Designing a minibinder against a peptidase C1A protein

The target is the peptidase C1A papain C-terminal domain-containing protein from Autobranchia.

Target sequence, possibly a single domain: MHDCCAKTPIASNHIFQCVLDIGGLCSTGDYPRSTSVCKNSTCQAVATVNGGKQVPTGDETAMKAAVYTTPVFALVDASHPSFQLYRAGTYIEPRCSSSMLDHALQVVGYGSASGVDYWICKNSWGVNWGMQGYIYIARNKGNMCGIASFTLYHV

Starting binder: DDDSESEEYKLIFMEMFLVAAKIYLKRLKKAMENGGDSKEIRKLYKKFKKFSDEFRELKEELEQ

The two are predicted to dock like this:
């Protein structure tokens, strides 16, 4: 096994600095352990996708333009029980954070129904969750759950 | 349909998880340096660990 972060000490707390310095390269291990072995091929693959674009933070208008052309990957706050128990309809959670994000979704579209704007999002919890694996998250409602806070797409 | 298991999607998610882990690591280091509240430090560590673990899991899948 080889150290992907060349010359970075594996057994020190500087492992976390290697993650920061990679700029999208390979993570070298868990905080607070020294299991920092990573392979060059994995680091190269991560670096290859690191050329993606992001919408400006909270800019749901720019996000709509991006989603029109391609799926946009987004981090959200999915920490509330209402998210796990989601069944159907437009998800609105007043306690959602726009900055403490813990879950990734693929935003594949958008729409409006009865005056309510929404994002069409694919979740990763299988087809038995939500609407056959999908969730509608409120759109243009104050960056609901941080849907536009941290995004990634490629064109 | 290659749901979320395609190699391309795994690479994109890996990038997102790595950058997220980096953000929470930076916040965690700052909180620890400032003698921060132990509850905040534990919360930040859990976020960092979650994204770091998700990155590692996808990395291991790609190495198979």
């Amino acid at each position: 096994m080889h150290d992907c972060c060349a010359k970075t000490p594996i057994a020190s707390n500087h492992i976390f600095q290697c993650v920061l310095d990679i700029g999208g390269l390979c993570s070298t291990g868990d905080y607070p352990r020294s299991t920092s072995v990573c392979k060059n091929s994995t680091c190269q693959a991560v670096a290859t996708v690191n050329g993606g674009k992001q919408v400006p933070t909270g800019d749901e208008t720019a996000m709509k333009a991006a989603v029109y052309t391609t799926p946009v990957f987004a981090l959200v706050d999915a920490s509330h029980p209402s998210f796990q128990l989601y069944r159907a309809g437009t998800y609105i959670e007043p306690r959602c954070s726009s900055s403490m994000l813990d879950h990734a979704l693929q935003v594949v579209g958008y729409g409006s129904a009865s005056g309510v704007d929404y994002w069409i999002c694919k979740n990763s919890w299988g087809v038995n969750w939500g609407m056959q694996g999908y969730i509608y998250i409120a759109r243009n409602k104050g960056n609901m759950c941080g849907i536009a806070s941290f995004t990634l797409y490629h064109v | 349909d290659d749901d979320s298991e395609s190699e391309e999607y795994k690479l994109i998610f890996m990038e997102m998880f790595l950058v997220a882990a980096k953000i929470y690591l930076k916040r965690l280091k700052k909180a620890m340096e400032n003698g921060g509240d132990s509850k905040e430090i534990r919360k930040l560590y859990k976020k960092f660990k979650k994204f770091s673990d998700e990155f590692r899991e996808l990395k291991e899948e790609l190495e198979q």

Every structure and outcome here is a computed prediction, and none is a laboratory measurement.

1. Does D3E/K49L bring about stronger binding than that of the starting design? No; predicted binding is about the same, so the start remains the running best. Binder loop position 3 has no steady contact either way. On helix 2, Leu49 reaches target Val19, which Lys49 does not, but the pose shifts and binder Leu18 loses target Cys26.

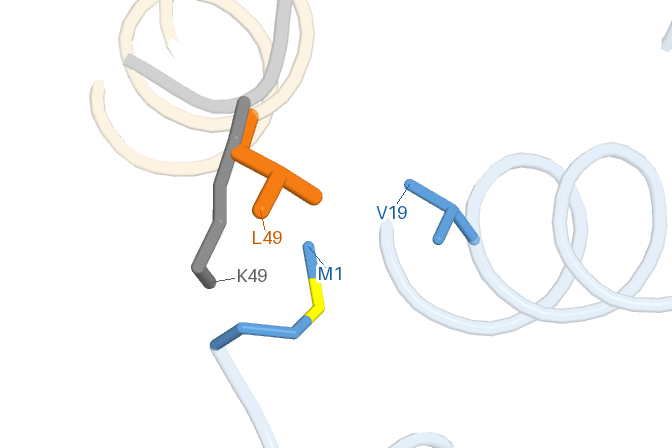
K49L near target Met1 and Val19, with the old binder overlaid on the new pose, the old side chain gray, the new one orange and target residues blue. Dashes in these pictures mark polar contacts in a single prediction; the text counts only contacts that most of the models share.

2. What does K22L do to affinity for the target? It leaves predicted affinity about where it is, and the swap is not kept. Lys22, on binder helix 1, rests against target Leu20. Leucine could suit that nonpolar neighbor, but the variant cannot be placed reliably, so its contacts are unknown.

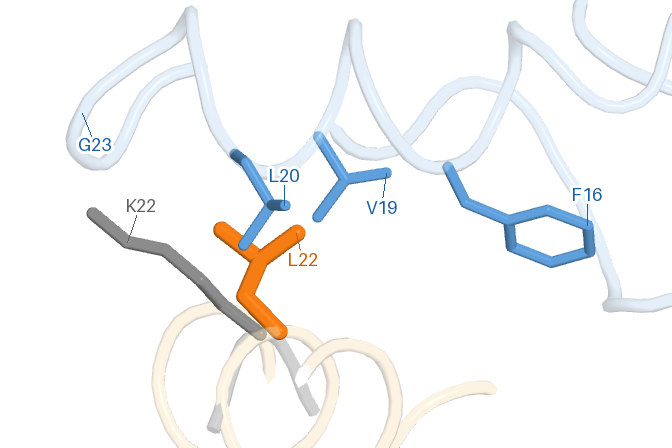
K22L overlaid on the earlier pose, near target Phe16, Val19 and Leu20.

3. If the F51Y variant were made, would it lose grip on the target? Yes, its grip is predicted to loosen. Phe51, on binder helix 2, lies against target Leu75, Leu101 and Asp102. Tyrosine adds a hydroxyl that may be costly to bury beside leucines, though the variant's pose is too uncertain to confirm this.

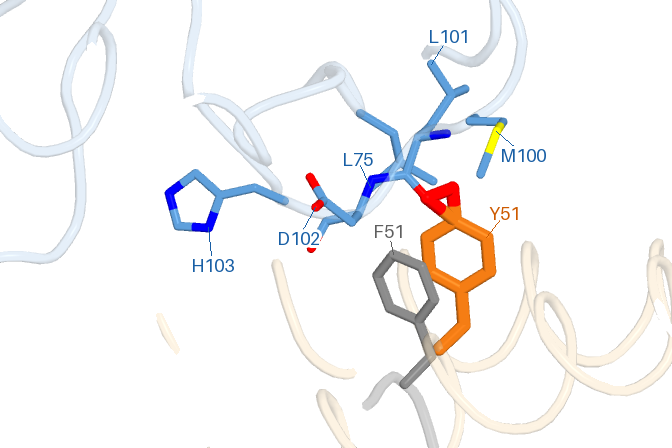
F51Y among target Leu75, Leu101 and Asp102.

4. Is binding preserved, improved or reduced following K47Q/S52P? Reduced, in the prediction, with no dependable pose. Binder Lys47 contacts target Met100 and Asp102, while binder Ser52 has no steady partner. Glutamine removes a positive charge near the aspartate, and proline could disrupt helix 2; either might be responsible.

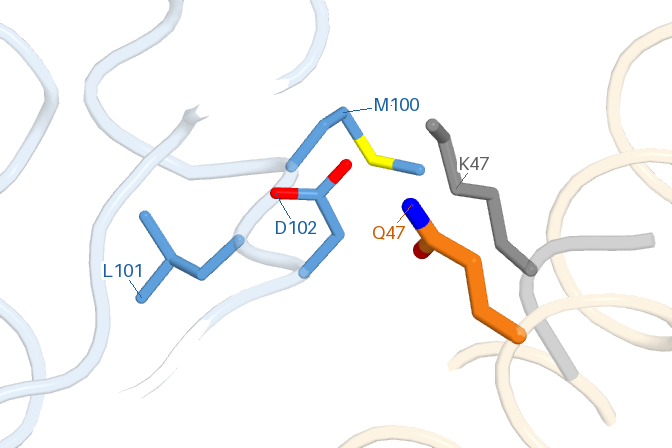
K47Q beside target Met100, Leu101 and Asp102.

5. What does F55T do to binding? Nothing notable; modelled binding holds steady, and the running best stays. Phe55, on binder helix 2, touches target Ser27, whereas the smaller threonine finds no lasting contact in a shifted pose. The ring seems to contribute little at this stage.

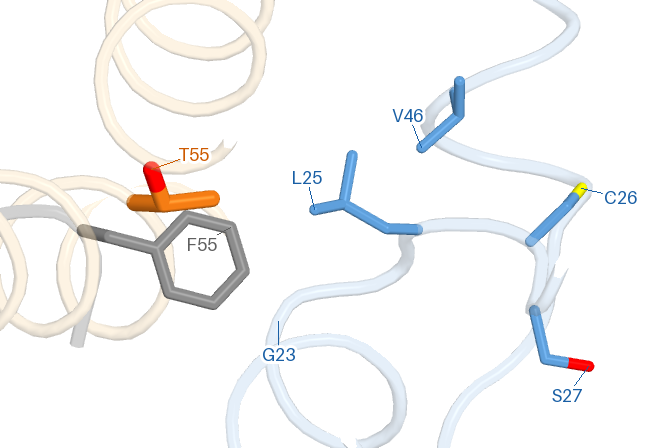
F55T near target Leu25, Cys26 and Ser27.

6. Does the M14L/R27Y variant show enhanced affinity over the running best? No, its predicted affinity is diminished and its placement uncertain. On binder helix 1, Met14 makes no steady contact and Arg27 only grazes target Ser99 and Met100. These sparse contacts do not explain the loss, and neither swap can be singled out.

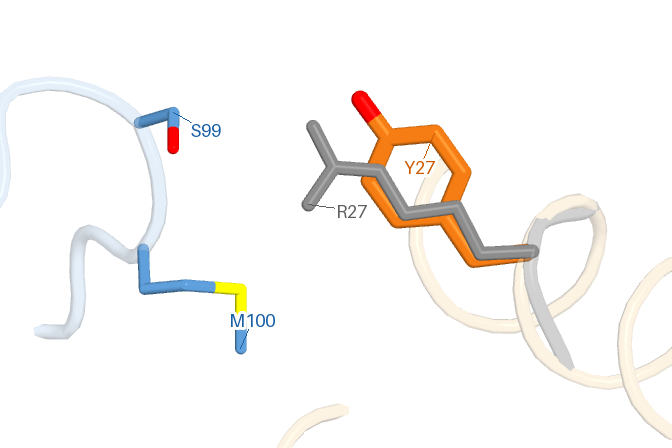
R27Y overlaid on the earlier pose, near target Ser99 and Met100.

7. Does K50Y bring about stronger binding than that of the running best? No, binding is predicted to weaken. Lys50, on binder helix 2, sits against target Asp102. A flexible, positive side chain plausibly suits that acid better than a bulky neutral ring, but there is no trustworthy pose to check.

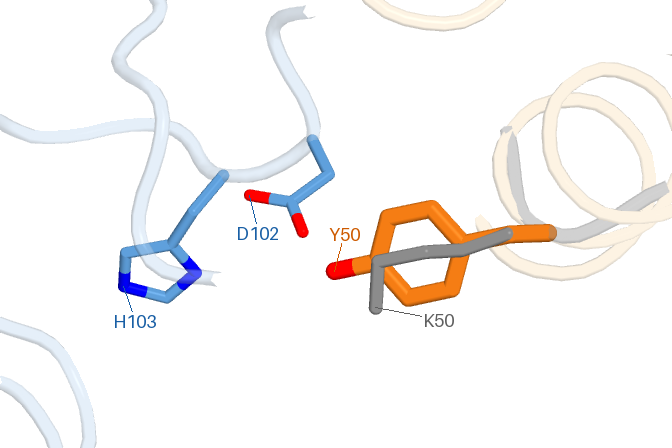
K50Y overlaid on the earlier pose, beside target Asp102 and His103.

8. What does L11M do to affinity? It leaves computed affinity essentially alone and is not carried forward. Leu11, on binder helix 1, just brushes target Val49, and methionine makes no steady contact. The position appears too peripheral for this conservative swap to matter.

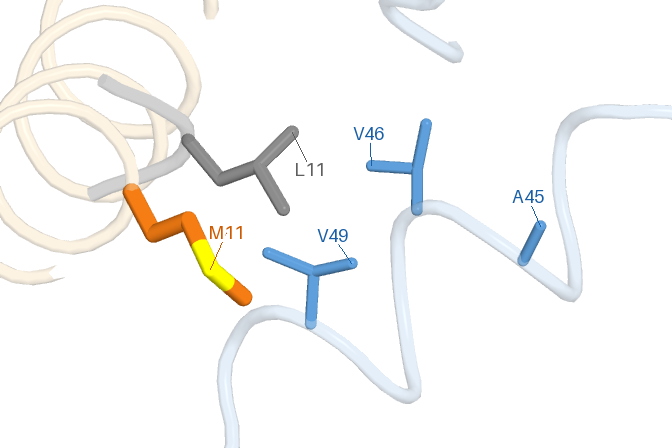
L11M near target Ala45, Val46 and Val49.

9. If the E63R variant were made, would it lose grip? No, its expected grip stays about the same, although its pose is unreliable, and the running best is unchanged. Glu63, at the end of binder helix 2, has no steady target contact, which may be why reversing its charge matters little.

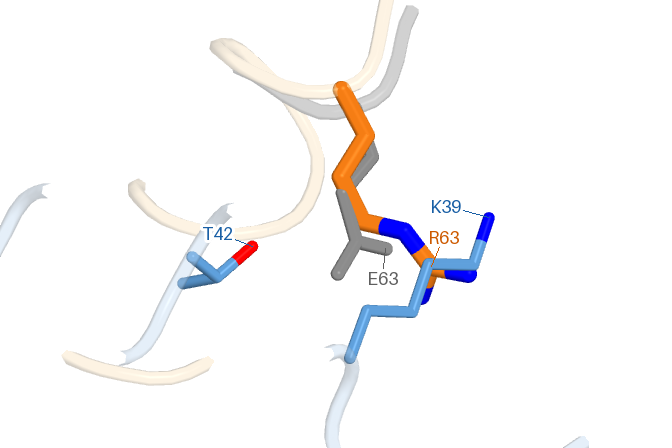
E63R overlaid on the earlier pose, with target Lys39 and Thr42.

10. Is binding preserved, improved or reduced following Y24F? It is predicted to be reduced. Tyr24, on binder helix 1, leans on target Met100 and hydrogen-bonds to the backbone of target Leu101. Phenylalanine lacks only the hydroxyl, so losing that bond is the likely cause, though the variant's pose is unresolved.

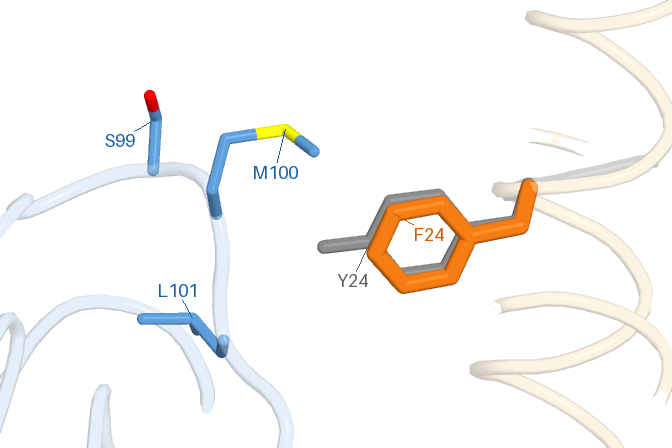
Y24F overlaid on the earlier pose, beside target Ser99, Met100 and Leu101.

11. What does L11E/F51Y do to binding? It weakens modelled binding and leaves the pose in doubt. Binder Leu11 only skims target Val49, while binder Phe51 nestles against target Leu75, Leu101 and Asp102. F51Y is unfavorable alone in round 3 and could account for this result; the glutamate's effect is unknown.

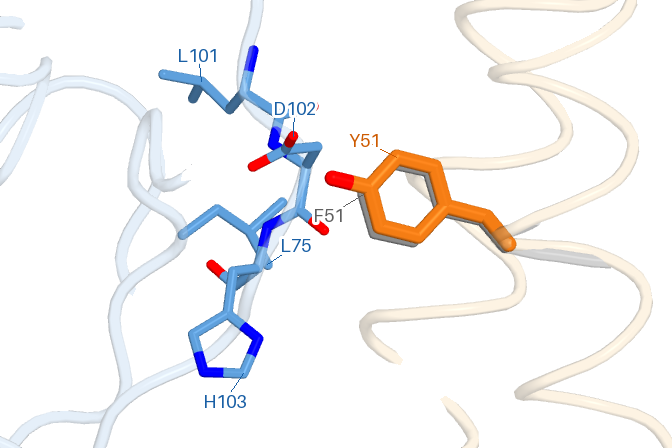
F51Y overlaid on the earlier pose, among target Leu75, Leu101 and Asp102.

12. Does the V19L variant show enhanced affinity over the running best? Yes, predicted affinity is enhanced, and this becomes the running best. Both side chains reach from binder helix 1 to target Phe150. With leucine the pose shifts, binder Ala20 also meets that ring, and binder Tyr24 hydrogen-bonds to the backbone of target Ser99. That bond also appears without benefit in rounds 1 and 8, so fuller nonpolar packing is the likelier explanation.

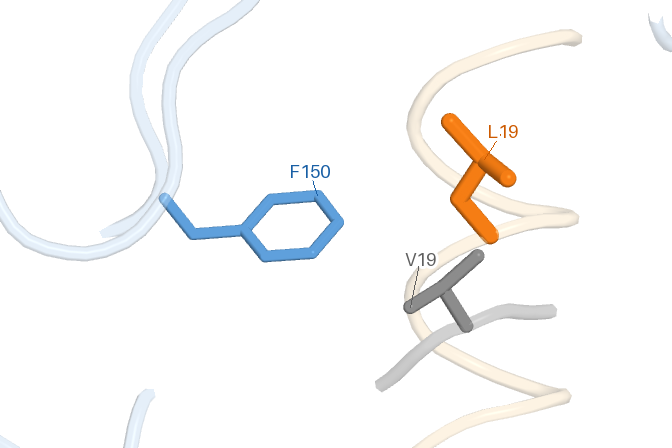
V19L beside target Phe150.

13. Does Y9S/K50Y bring about stronger binding than that of the running best? No, computed binding weakens, and no reliable pose emerges. Tyr9, on binder helix 1, covers target Phe73 and Gln106, which serine is probably too small to do. However, K50Y, beside target Asp102, is unfavorable alone in round 7, so the cost of Y9S remains open.

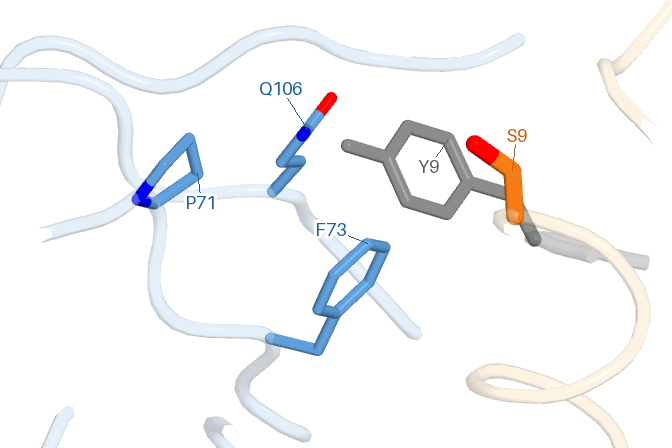
Y9S near target Pro71, Phe73 and Gln106.

14. What does K22L/I23M do to affinity? It raises predicted affinity greatly, and both helix 1 swaps join the running best. Binder Lys22 has no steady contact by now, and Leu22 only grazes target Val19. Binder Met23, like Ile23, lies against target Phe150, while the pose shifts and binder Phe48 loses target Phe16. Flexible methionine may fit the Phe150 ring better, but the contacts do not explain so large a gain. K22L alone is neutral in round 2, though on a different background.

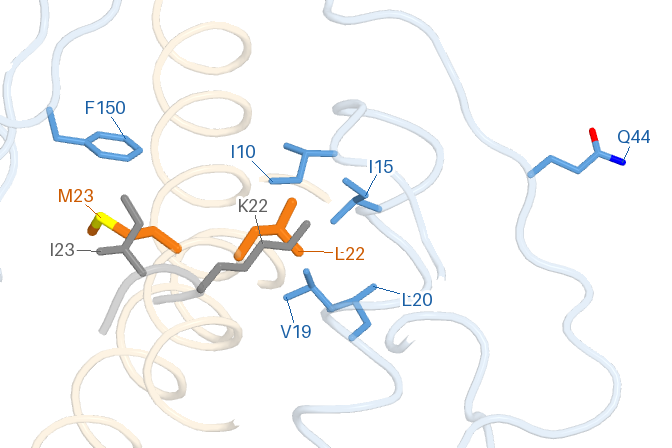
K22L/I23M with target Val19, Leu20, Gln44 and Phe150.

15. If the F13L variant were made, would it lose grip? No, its grip is predicted to tighten, and the swap is kept. On binder helix 1, Leu13 retains Phe13's contact with target Phe73 but gives up target Ala104. Binder Ile12 gains target Leu152 and His154, while binder Tyr9 loses its hydrogen bond to target Gln106. The smaller side chain may let the helix settle into a better position.

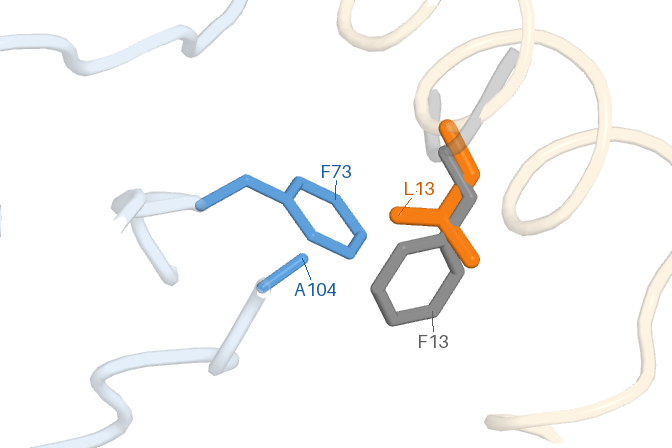
F13L beside target Phe73 and Ala104.

16. Is binding preserved, improved or reduced following R27A? Reduced, as modelled, so arginine stays. Binder Arg27 now hydrogen-bonds to the backbone of target Ser99, which alanine's side chain cannot do. The pose shifts, and binder Tyr9, Ile12 and Tyr24 lose packing against target Gln106, Leu152 and Met100, respectively. A new bond from binder Lys47 to the backbone of target Leu101 apparently fails to compensate.

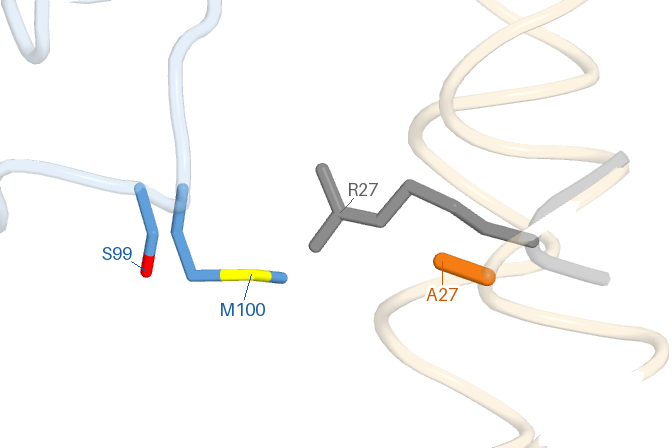
R27A near target Ser99 and Met100.

17. What does R56W do to binding? Nothing notable; predicted binding holds steady, and the swap is dropped. Arg56, on binder helix 2, has no steady partner, while tryptophan reaches target His2 in a shifted pose. Contact with a possibly mobile chain end may be worth little.

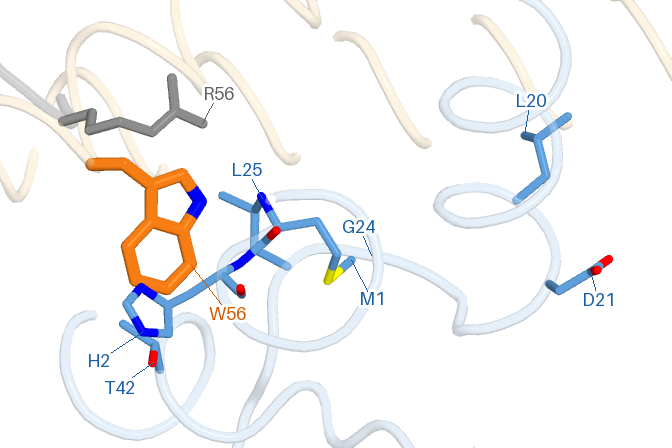
R56W with target Met1, His2, Leu20 and Asp21.

18. Does the M16F/K47R variant show enhanced affinity over the running best? Yes, computed affinity is enhanced, and both swaps are carried forward. On binder helix 1, Phe16 keeps methionine's contacts with target Phe73, Ala74, Leu75, Phe150, Thr151 and Leu152, and adds Ala104. On helix 2, Arg47 keeps target Met100 and Asp102 but loses Leu101, and binder Lys50 gains a hydrogen bond to the Asp102 backbone. The ring may fill its largely nonpolar pocket better, but neither swap is tested alone.

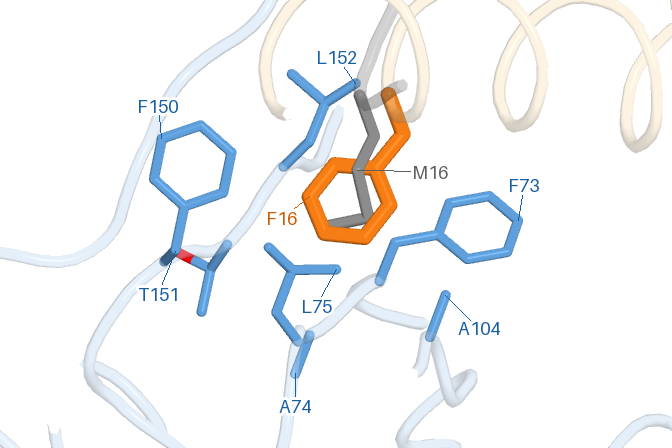
M16F among target Phe73, Leu75, Ala104, Phe150 and Leu152.

19. Does L22K/S38E bring about stronger binding than that of the running best? No; predicted binding roughly matches it, and neither swap is kept. Binder Leu22 now rests on target Cys43 and Gln44, whereas lysine only brushes target Cys26 and Thr48 in a shifted pose. Position 38, on binder helix 2, has no steady contact either way. Leucine's apparent dispensability hints that Met23 matters more in round 14.

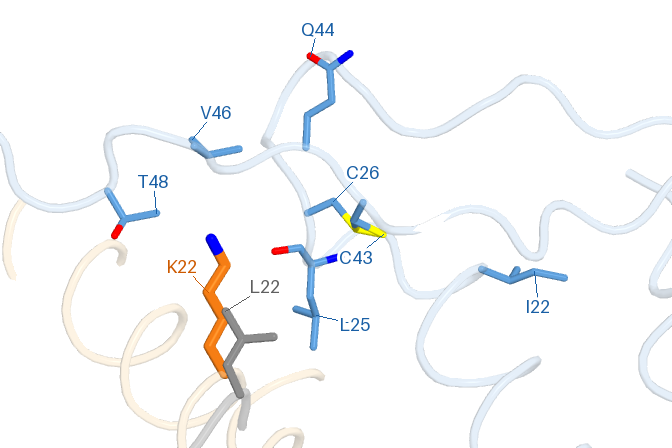
L22K with target Cys26, Cys43, Gln44 and Thr48.

The overall best is the design from round 18, which carries F13L/M16F/V19L/K22L/I23M/K47R. It is predicted to bind far better than the start, with a confidently modelled interface.

Final binder: DDDSESEEYKLILMEFFLLAALMYLKRLKKAMENGGDSKEIRKLYKRFKKFSDEFRELKEELEQ

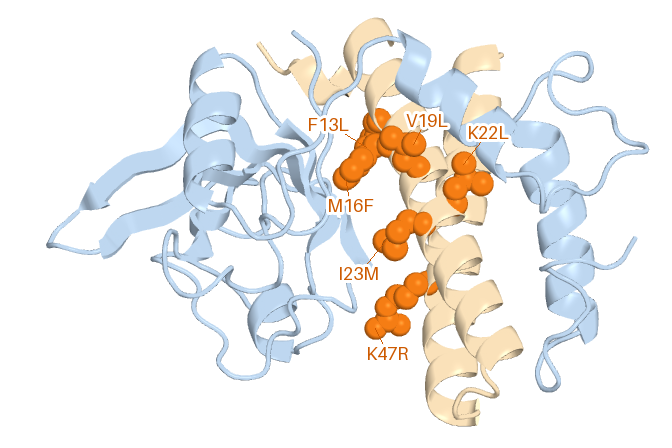
The whole final complex, with the target pale blue, the binder pale orange and side chains that differ from the start as orange spheres.

The predictions favor a nonpolar face on binder helix 1, fitted to target Phe73, Leu75, Phe150 and Leu152. Binder Phe16 sits at its center, with Leu19 and Met23 against target Phe150, and Tyr9, Ile12 and Leu13 against target Phe73. Fit seems to count for more than bulk, since leucine improves on both a smaller residue at position 19 and a larger one at 13.

Along the target loop from Ser99 to Asp102, they favor side chains that hydrogen-bond to the backbone, as binder Tyr24 and Arg27 do. They also favor keeping positive residues at binder positions 47 and 50 near target Asp102, and phenylalanine at 51 against target Leu75. They argue against removing the hydroxyl at 24, shortening 27 to alanine, placing tyrosine at 50 or 51 and, less certainly, putting proline in helix 2. Extra contacts from binder positions 49 and 56 bring no predicted gain.